# Designing an antibody Fv against a periplasmic heavy metal sensor

The target is a periplasmic heavy metal sensor from Alphaproteobacteria, possibly just one domain of the protein. Its binding site is mostly helical, with a cluster of aspartates, a nearby arginine and a stretch of small, largely nonpolar residues.

Target sequence: MMDRTLGRRVMLAGLLAATGATACLAGAGLAQEGHTRHGLHGMAEHRRATDPAAMDRHLQKMLPDGAPDQRDRLNALAGTVHADVSALHEQFQETHRRTHALLLRPTIDRAALESLRVEQVRQIDGLSRHLFGALADAAEVLTPEQRARLAAGHKGR

Starting Fv: VH: EVQLVQSGRGLVRPGGSLRLSCAASGFLFGWQLMSWVRQGPGMGLEWVSTISGSGSRTYYVDSVKGRFTISRDNSKDTLFLHMTSLRAEDTAVYYCAKVTVGLSAGYLIDSWGQGTLVTVSS VL: DIVMTQSPSTLSASVGDRVTITCRASQSVNNYLAWYQQKPGKAPKLLMYKASTLQTGVPSRFSGSGSGTEFTLTISSLQTDDFATYYCQKNYHYPLTFGPGTKVEIK

Folding the sequences together gives this model.
């Protein structure tokens, strides 16, 4: 069930991968489940997710007919995703620290551990909502022709 | 907390040049569009220029094209406005501005510097 | 080029009054209009965007309406903190043109 749902979301995100959204996710380490280094592609996607200039160059290559306003908006969406993923990464580090401390106590407080689990699920759910919102916003910035061209190029590559 | 701290106040003669600077903190500067907005004495606000996060795209109001250059140094989180061929009508308080962009909201200036007075006078 | 105008240019009012400021665009800007407030000697502050959406922290006595070429900003019950100059701005495409401003003064 989860693999089918994730596969469908990866296919939808793949349509927008040429817009940089998937590169932002990969660069921030969020998409580590299917992590397979493909050499130069993996490195380029990581740099685009963490470097605004690399993101601008990527958008220019993928959308050579892109209007200045489209590029401004897509780049702003990428920056928002980068900030959101960075914030989640910090939250995971804090949760790891708190979990480690609880597990070292002489008595294991299962209620406290359950509270940390619930908090982490809420953080992941919030990020997922923001990421799908950003994907939808990115798709709306593109024309239907641009979306179709990116989908065709992604599959043929 | 977002902060935009301006320097570069100046008195300059017509035809002269001046560079304004704006130091930014509290946000991911290299990802944000930045603008300059000016306000002449007793006058309204006028958008002057916008620069993309990487610096690769710049936009200007027609009255300053060819005379003003917006730039940024993302390693120092600093925005600049290089003004040349200054005219009396360029006399204004110049505001550094942080721009947020959304599909449905458009370009929004959600943080402003304190302003820098530029006087162009004989 | 789209020209932005505002009326009135100056408005005198008392605390508790309902105040309405009008902004007009020479061509349709759909609902891509922002409002800014500027108090004397201070930098402007974003009040609302998308014609009617309040920025975080803006009191509910402020409201906006309109679309296309005519927009209004309404203050339902004027407070001492509301004496300022108000600017509209078209904000979807460059240039990001401001209106000339409406000054709200104490009567």
């Amino acid at each position: 069930m989860m693999d089918r749902t994730l596969g469908r979301r990866v296919m939808l995100a793949g349509l927008l991968a040429a817009t940089g959204a998937t590169a932002c996710l990969a660069g921030a380490g969020l998409a580590q489940e299917g992590h397979t280094r493909h050499g130069l592609h993996g490195m380029a996607e990581h740099r685009r997710a963490t470097d605004p200039a690399a993101m601008d160059r990527h958008l220019q290559k993928m959308l050579p007919d892109g209007a200045p306003d489209q590029r401004d908006r897509l780049n702003a969406l990428a920056g928002t995703v980068h900030a959101d993923v960075s914030a989640l990464h910090e939250q995971f580090q804090e949760t790891h620290r708190r979990t480690h401390a609880l597990l070292l106590r002489p008595t294991i407080d299962r209620a406290a551990l359950e509270s940390l689990r619930v908090e982490q699920v809420r953080q992941i759910d919030g990020l997922s909502r923001h990421l799908f919102g950003a994907l939808a916003d990115a798709a709306e910035v593109l024309t239907p022709e641009q979306r179709a061209r990116l989908a065709a190029g992604h599959k043929g590559r | 907390e977002v902060q935009l701290v301006q320097s570069g106040r100046g008195l300059v003669r017509p035809g002269g040049s001046l560079r304004l600077s704006c130091a930014a903190s509290g946000f991911l500067f290299g990802w944000q569009l930045m603008s300059w907005v000016r306000q002449g004495p007793g006058m309204g606000l006028e958008w002057v220029s916008t620069i993309s996060g990487s610096g690769s795209r710049t936009y200007y109001v027609d009255s300053v094209k060819g005379r003003f250059t917006i730039s940024r140094d993302n390693s120092k989180d600093t925005l600049f406005l290089h003004m040349t061929s200054l005219r009396a009508e360029d006399t204004a308080v110049y505001y550094c501005a942080k721009v947020t962009v959304g599909l449905s909201a458009g370009y929004l200036i959600d943080s402003w510097g304190q302003g820098t007075l530029v006087t162009v006078s004989s | 080029d789209i020209v932005m105008t505002q009326s009135p240019s100056t408005l005198s009012a008392s605390v508790g009054d309902r105040v309405t400021i009008t902004c007009r665009a020479s061509q349709s800007v759909n609902n891509y209009l922002a409002w800014y407030q500027q108090k004397p000697g201070k930098a402007p502050k974003l009040l609302m965007y998308k014609a009617s959406t309040l920025q975080t922290g803006v009191p509910s006595r402020f409201s906006g309406s309109g679309s296309g070429t005519e927009f209004t900003l309404t203050i339902s019950s004027l407070q001492t903190d509301d004496f300022a100059t108000y600017y509209c701005q078209k904000n979807y495409h460059y240039p990001l043109t401001f209106g000339p401003g409406t000054k709200v003064e104490i009567k």

No lab measurement is involved: structures and outcomes alike are computed. Binder residues are marked HC (heavy chain) or LC (light chain) and numbered sequentially along each chain, while unmarked residues belong to the target. Each round makes substitutions in the running best, which is initially the starting Fv.

## The acidic cluster and the surface around Pro52

Incorporating HC R57I/LC Y92M is predicted to reduce affinity sharply. HC Arg57 forms salt bridges with Asp56 and Asp72, while LC Tyr92 lies against Arg73 and hydrogen-bonds to it through the backbone. The variant has no reliable pose. Isoleucine offers the aspartates no polar partner and methionine lacks a ring to lay against arginine, so either could be responsible.

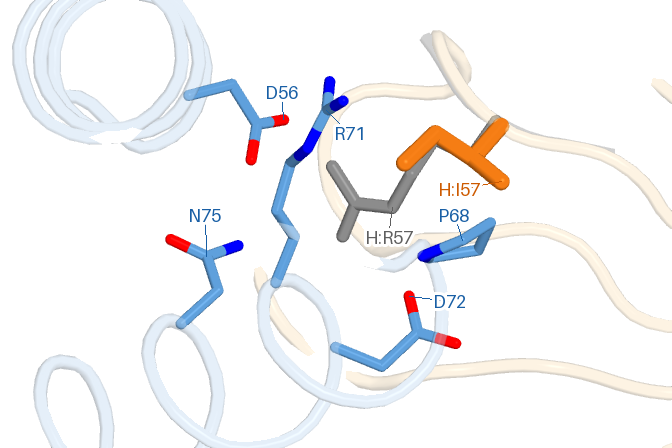
HC R57I overlaid on the earlier pose near Asp56, Arg71 and Asp72, with the old side chain gray, the new one orange and target residues blue. Each close-up shows one of several predicted models, with close polar atoms joined by dashes; a bond that most other predictions lack is treated as absent in the text.

Predicted affinity after HC W31F/S54G is greatly reduced. HC Trp31 spreads across Asp51, Pro52, Met55, Ala78, Gly79 and His82, and HC Ser54 hydrogen-bonds to Asp56. The variant cannot be placed with confidence, but a smaller ring would cover less of that surface, and glycine has no hydroxyl to offer.

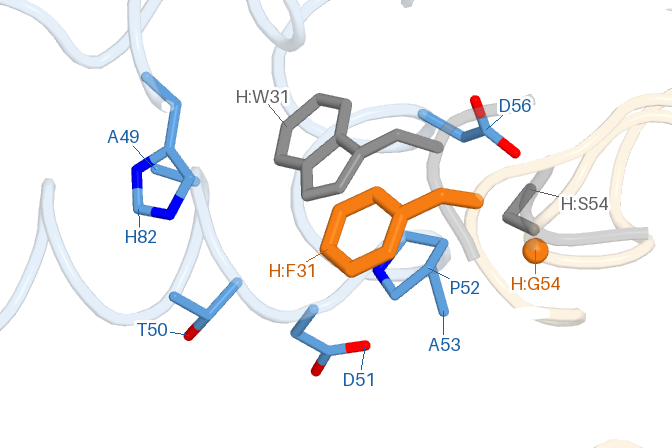
HC W31F/S54G beside Asp51, Pro52, Asp56 and His82.

The binder bearing HC Y107D/LC Y94H is predicted to stick less well than the running best. Both tyrosines hydrogen-bond to Asp72, and HC Tyr107 also reaches Asp69 and Arg73. No dependable pose emerges, though putting a carboxylate among the target's aspartates plausibly causes repulsion.

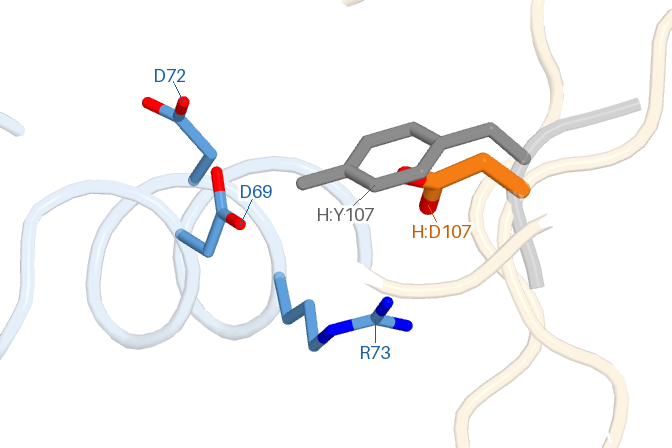
HC Y107D with Asp69, Asp72 and Arg73.

## The flanks reached by HC CDR1 and CDR3

With HC L28I/L103Y, the binder is expected to bind less tightly. HC Leu28 rests on Ala83, and HC Leu103 on Asp137, Glu140 and Val141. A tyrosine may fit that second spot poorly, but the variant's pose is too uncertain to tell.

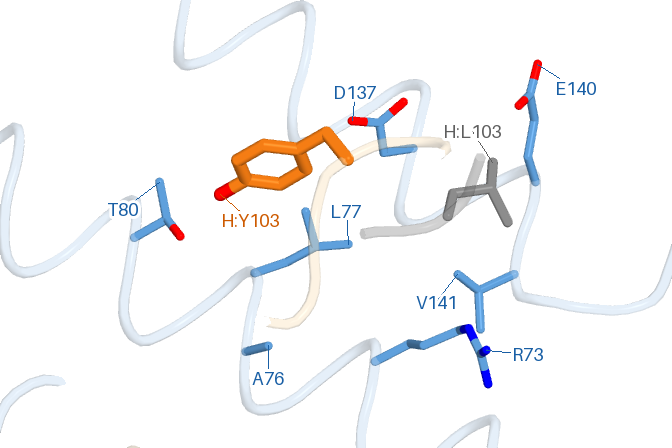
HC L103Y overlaid on the earlier pose near Asp137, Glu140 and Val141.

Incorporating HC G30K/W31N is predicted to reduce affinity. HC Gly30 only grazes Pro52, so it has little contact to lose, whereas a small polar asparagine is unlikely to replace the broad face of HC Trp31. This is an inference, since the variant settles into no clear pose.

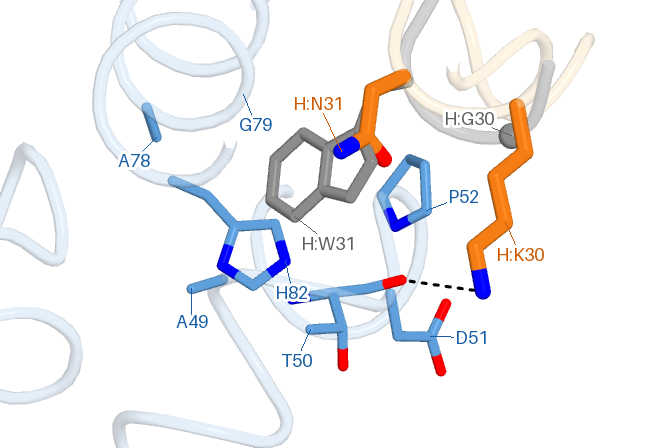
HC G30K/W31N near Thr50, Pro52, Gly79 and His82.

Predicted affinity after HC G30S/A105P is improved. HC Ser30 brushes Pro52 much as glycine does. HC Ala105 has no stable contact, but HC Pro105 packs against Asp137 and Glu140 and makes a backbone hydrogen bond to Arg73. Proline may hold the loop in a useful shape, although its effect is not isolated. HC Trp31 extends to Ala49, Thr50 and Asn75, while HC Ser54 and HC Ser56 lose their bonds to Asp56. Both substitutions enter the running best.

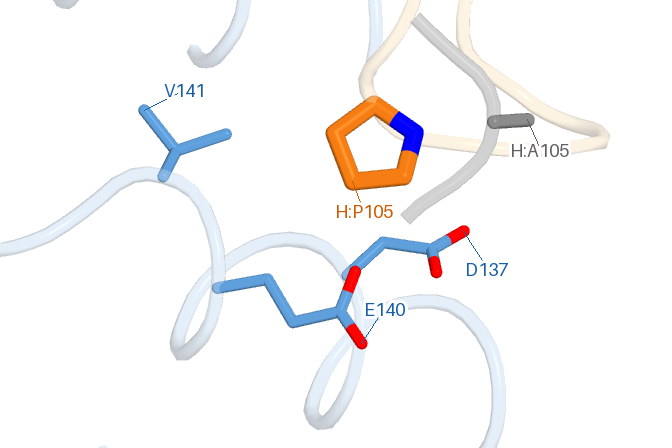
HC A105P beside Asp137, Glu140 and Val141, with the earlier binder overlaid on the new pose.

The binder bearing HC W31K/LC H93E is predicted to stick far less well than the running best. Lysine is long but cannot supply the flat surface of HC Trp31. LC His93 only skims Asp69 and Arg73, yet a glutamate there would bring negative charge toward the acidic cluster. No trustworthy pose is available to check either idea.

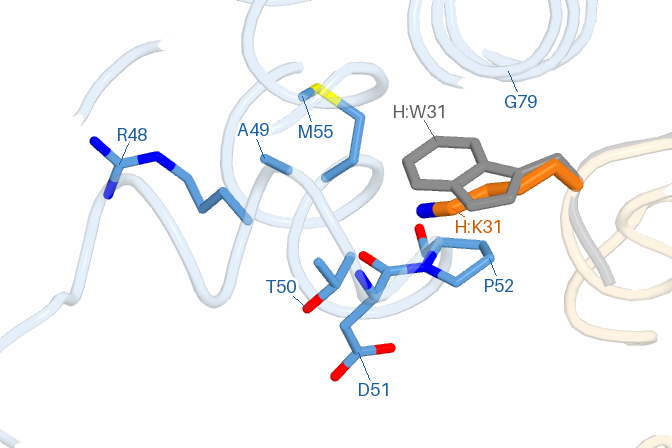
HC W31K overlaid on the earlier pose near Thr50, Pro52, Met55 and Gly79.

With HC L103D/Y107E, the binder is expected to bind much less tightly. In the running best, HC Leu103 just reaches Asp137 and HC Tyr107 leans on Arg73. The variant's placement is unresolved. Both new carboxylates would be near acidic target residues, and repulsion may outweigh any attraction to Arg73.

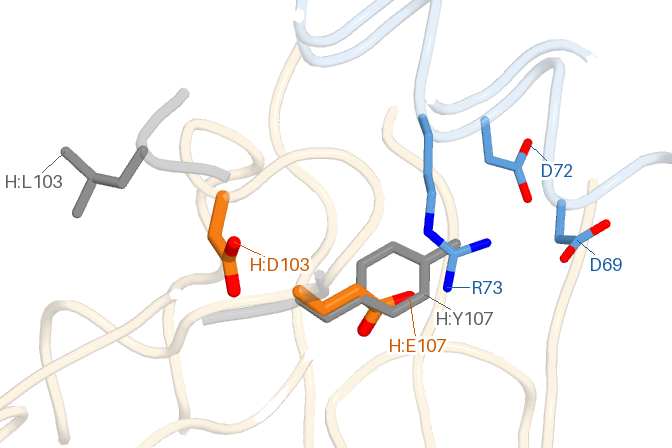
HC L103D/Y107E with Asp69, Asp72 and Arg73.

Incorporating HC L33S/S104N is predicted to cut affinity steeply. HC Leu33 packs against Asp72, and HC Ser104 lightly touches Asp137. Serine at HC position 33 could leave a gap, but with no reliable pose, these modest contacts do not explain so large a loss.

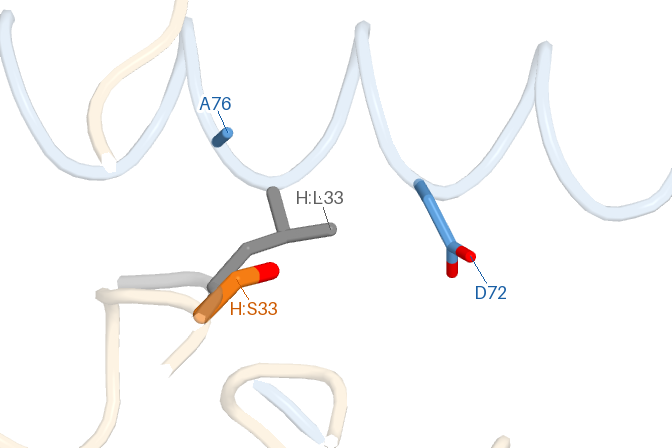
HC L33S beside Asp72 and Ala76.

## Around Asp72 and Arg73

Predicted affinity after HC Y107L/LC Y92N is greatly reduced. HC Leu107 still touches Arg73, and LC Asn92 keeps the backbone hydrogen bond to it but loses the tyrosine's packing. HC Pro105 also comes away from Asp137 and Glu140. New contacts from HC Tyr59 to Pro68 and from LC Tyr94 to Asp69 do not compensate. Aromatic rings pair well with arginine's flat, charged end, so removing them probably matters.

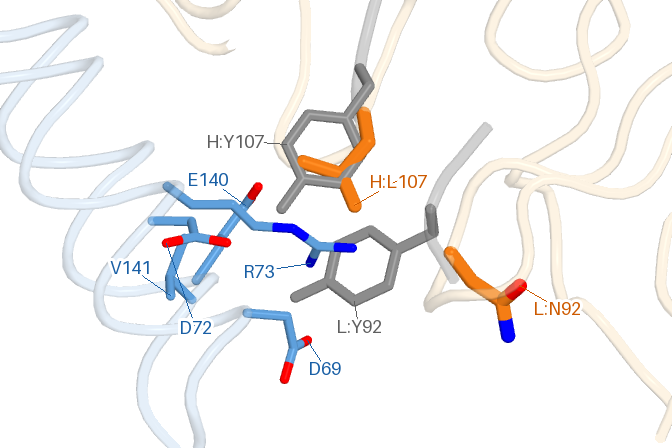
HC Y107L/LC Y92N around Asp69, Asp72, Arg73 and Glu140.

The binder bearing HC Y59S/LC Y32N is predicted to stick less well than the running best. HC Tyr59 hydrogen-bonds to Asp72, whereas HC Ser59 makes no lasting contact, probably because its hydroxyl cannot reach as far. LC Asn32 gives up a faint contact with Glu140, and HC Pro105 slips off Asp137, so the loss may be shared.

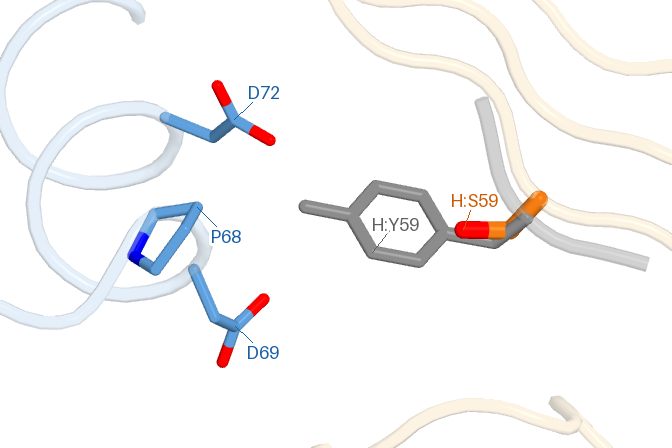
HC Y59S near Pro68, Asp69 and Asp72.

## The rim near Thr50 and Thr80

With HC S30Y/G102R, the binder is expected to bind more tightly. HC Tyr30 turns a glancing contact with Pro52 into real packing and hydrogen-bonds to the backbone of Thr50. HC Gly102 merely skirts Leu77, Thr80 and Asp137, while HC Arg102 lies against Thr80. Both larger side chains appear to fill unused space, and both join the running best.

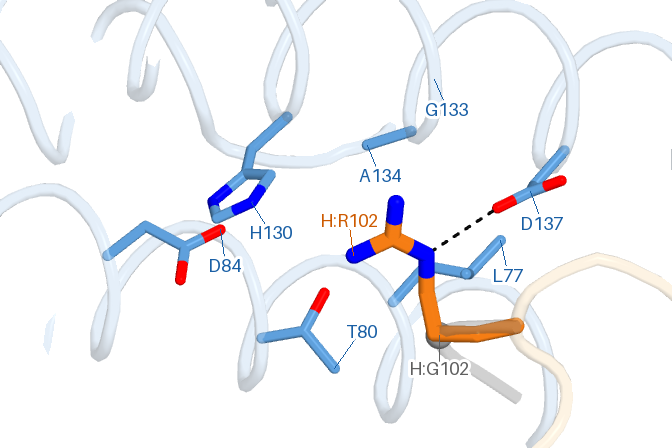
HC G102R among Leu77, Thr80, Asp84, His130 and Asp137.

Incorporating HC L28I/Y30S is predicted to leave affinity about the same. HC Leu28 packs against His82 and Ala83, but HC Ile28 only grazes His82. HC Ser30 loses the bond to Thr50 and most of the Pro52 contact. These rim contacts therefore look dispensable, which hints that HC Arg102 contributes more to the previous gain, though this is not a clean test. The running best keeps HC Leu28 and HC Tyr30.

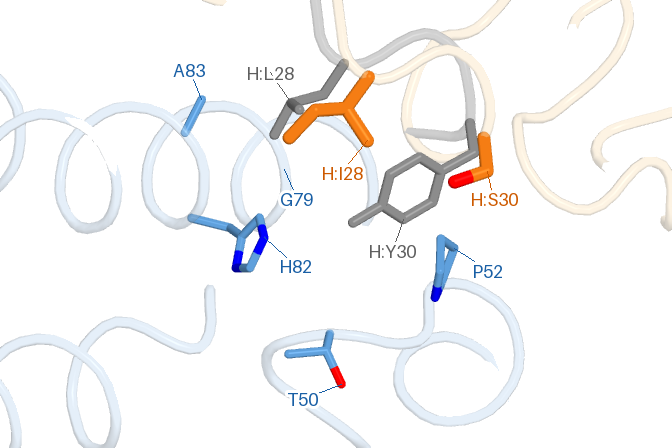
HC L28I/Y30S near Thr50, Pro52, His82 and Ala83.

## HC CDR2 and the neighboring loops

Predicted affinity after HC R57S/LC Q55H is improved. HC Arg57 bridges Asp56 and Asp72 and bonds to the Pro68 backbone, but it also sits close to the like charge of Arg71. HC Ser57 simply hydrogen-bonds to Asp72. HC Ser54 and HC Ser56 regain their bonds to Asp56, and HC Leu33 shifts from Asp72 to Ala76, while HC Leu28 loses His82 and HC Pro105 loses Glu140. LC position 55 has no stable target contact before or after.

Serine may relieve repulsion while keeping a hydrogen-bonding group, which the earlier isoleucine lacks. An indirect effect of LC His55 cannot be excluded, and both substitutions are carried forward.

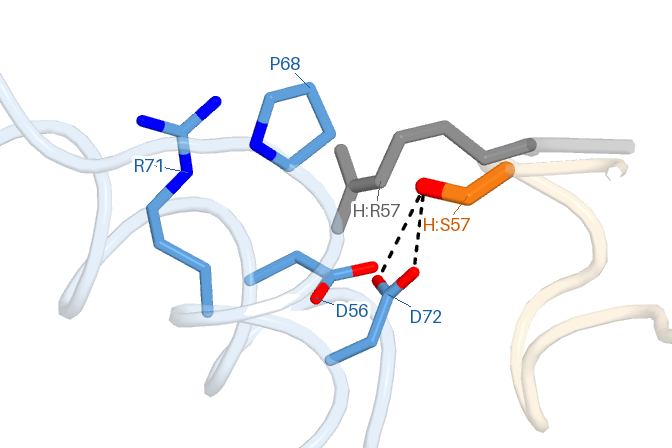
HC R57S among Asp56, Pro68, Arg71 and Asp72.

The binder bearing HC L33I/S54Y is predicted to stick about as well as the running best. HC Ile33 keeps Ala76 and adds Asp72. HC Tyr54 retains the serine's contacts with Pro52, Ala53 and Asp56 and adds a hydrogen bond to Asp72. LC Tyr32 gains a bond to Glu140, while HC Ser56 loses its bond to Asp56. Extra contacts bring no clear benefit here, and neither substitution is kept.

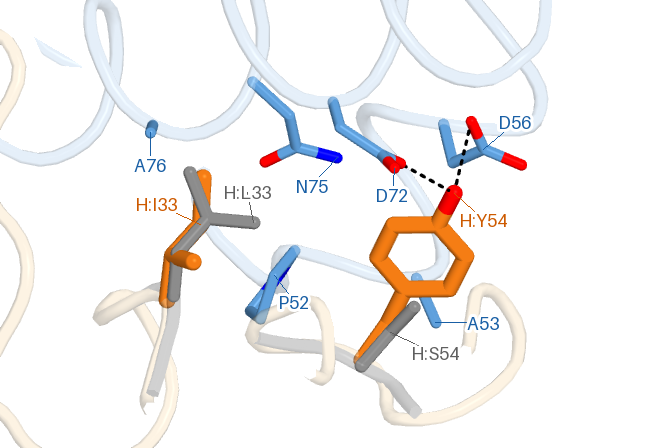
HC L33I/S54Y beside Pro52, Asp56, Asp72 and Ala76.

With HC Y59L/LC Y92D, the binder is expected to bind far less tightly. HC Tyr59 hydrogen-bonds to Asp72 and the Asp69 backbone, which a leucine side chain cannot do. Aspartate could attract Arg73, but it removes the ring of LC Tyr92 and adds negative charge near Glu140. The variant yields no convincing pose, so these explanations remain tentative.

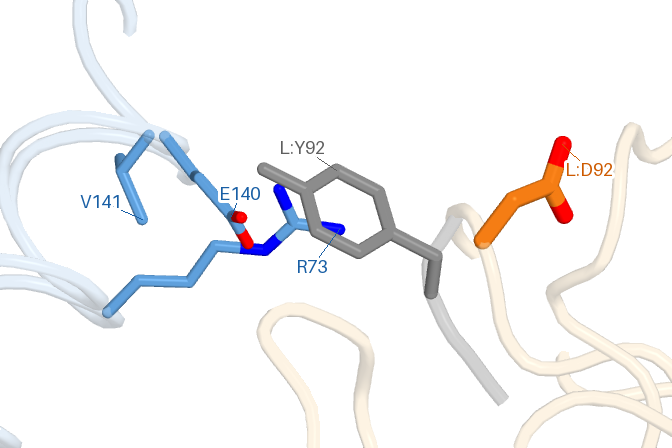
LC Y92D near Arg73, Glu140 and Val141.

Incorporating HC Y30I/W31I is predicted to reduce affinity sharply. HC Ile30 still packs against Pro52, but of the wide surface covered by HC Trp31, HC Ile31 reaches only Gly79. Contacts from HC Leu28 to Ala83, HC Leu33 to Ala76 and HC Ser54 to Asp56 also weaken or disappear, and gains at Glu140 do not make up for them. The missing indole is the likeliest cause, suggesting that hydrophobicity alone is not enough.

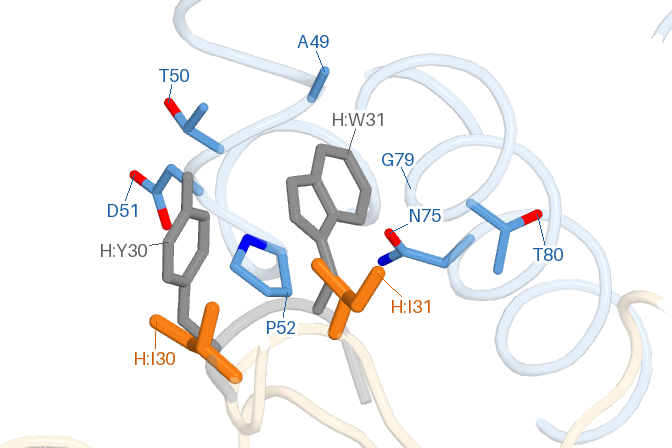
HC Y30I/W31I near Thr50, Pro52, Asn75 and Gly79.

## The interface as a whole

The best design carries HC G30Y/R57S/G102R/A105P and LC Q55H. It is predicted to bind far better than the starting Fv, with moderate confidence in its modelled interface.

Final Fv: VH: EVQLVQSGRGLVRPGGSLRLSCAASGFLFYWQLMSWVRQGPGMGLEWVSTISGSGSSTYYVDSVKGRFTISRDNSKDTLFLHMTSLRAEDTAVYYCAKVTVRLSPGYLIDSWGQGTLVTVSS VL: DIVMTQSPSTLSASVGDRVTITCRASQSVNNYLAWYQQKPGKAPKLLMYKASTLHTGVPSRFSGSGSGTEFTLTISSLQTDDFATYYCQKNYHYPLTFGPGTKVEIK

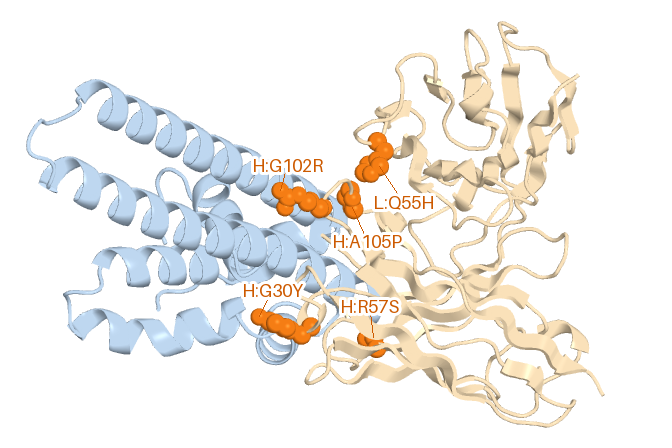
The final complex, with the target pale blue, the binder pale orange and side chains that differ from the start shown as orange spheres.

The predictions favor a broad aromatic side chain over the surface formed by Pro52, Met55, Ala78, Gly79 and His82. Every variant lacking HC Trp31 fares worse, although each also carries a second substitution. Around Asp56, Asp69 and Asp72 they favor neutral hydrogen-bond donors: serines at HC positions 54, 56 and 57, and the longer reach of HC Tyr59. Arg73 is best served by the rings of HC Tyr107 and LC Tyr92, together with backbone bonds from LC Tyr92 and HC Pro105.

Positive charge appears useful at HC Arg102, which in the final model packs against Thr80, hydrogen-bonds to His130 and forms a salt bridge with Asp84. HC positions 28 and 30 look more forgiving, and HC positions 33 and 54 accept isoleucine and tyrosine together. The predictions argue against shrinking the central aromatic side chains, placing positive charge beside Arg71, or adding carboxylates near the acidic residues that surround Arg73.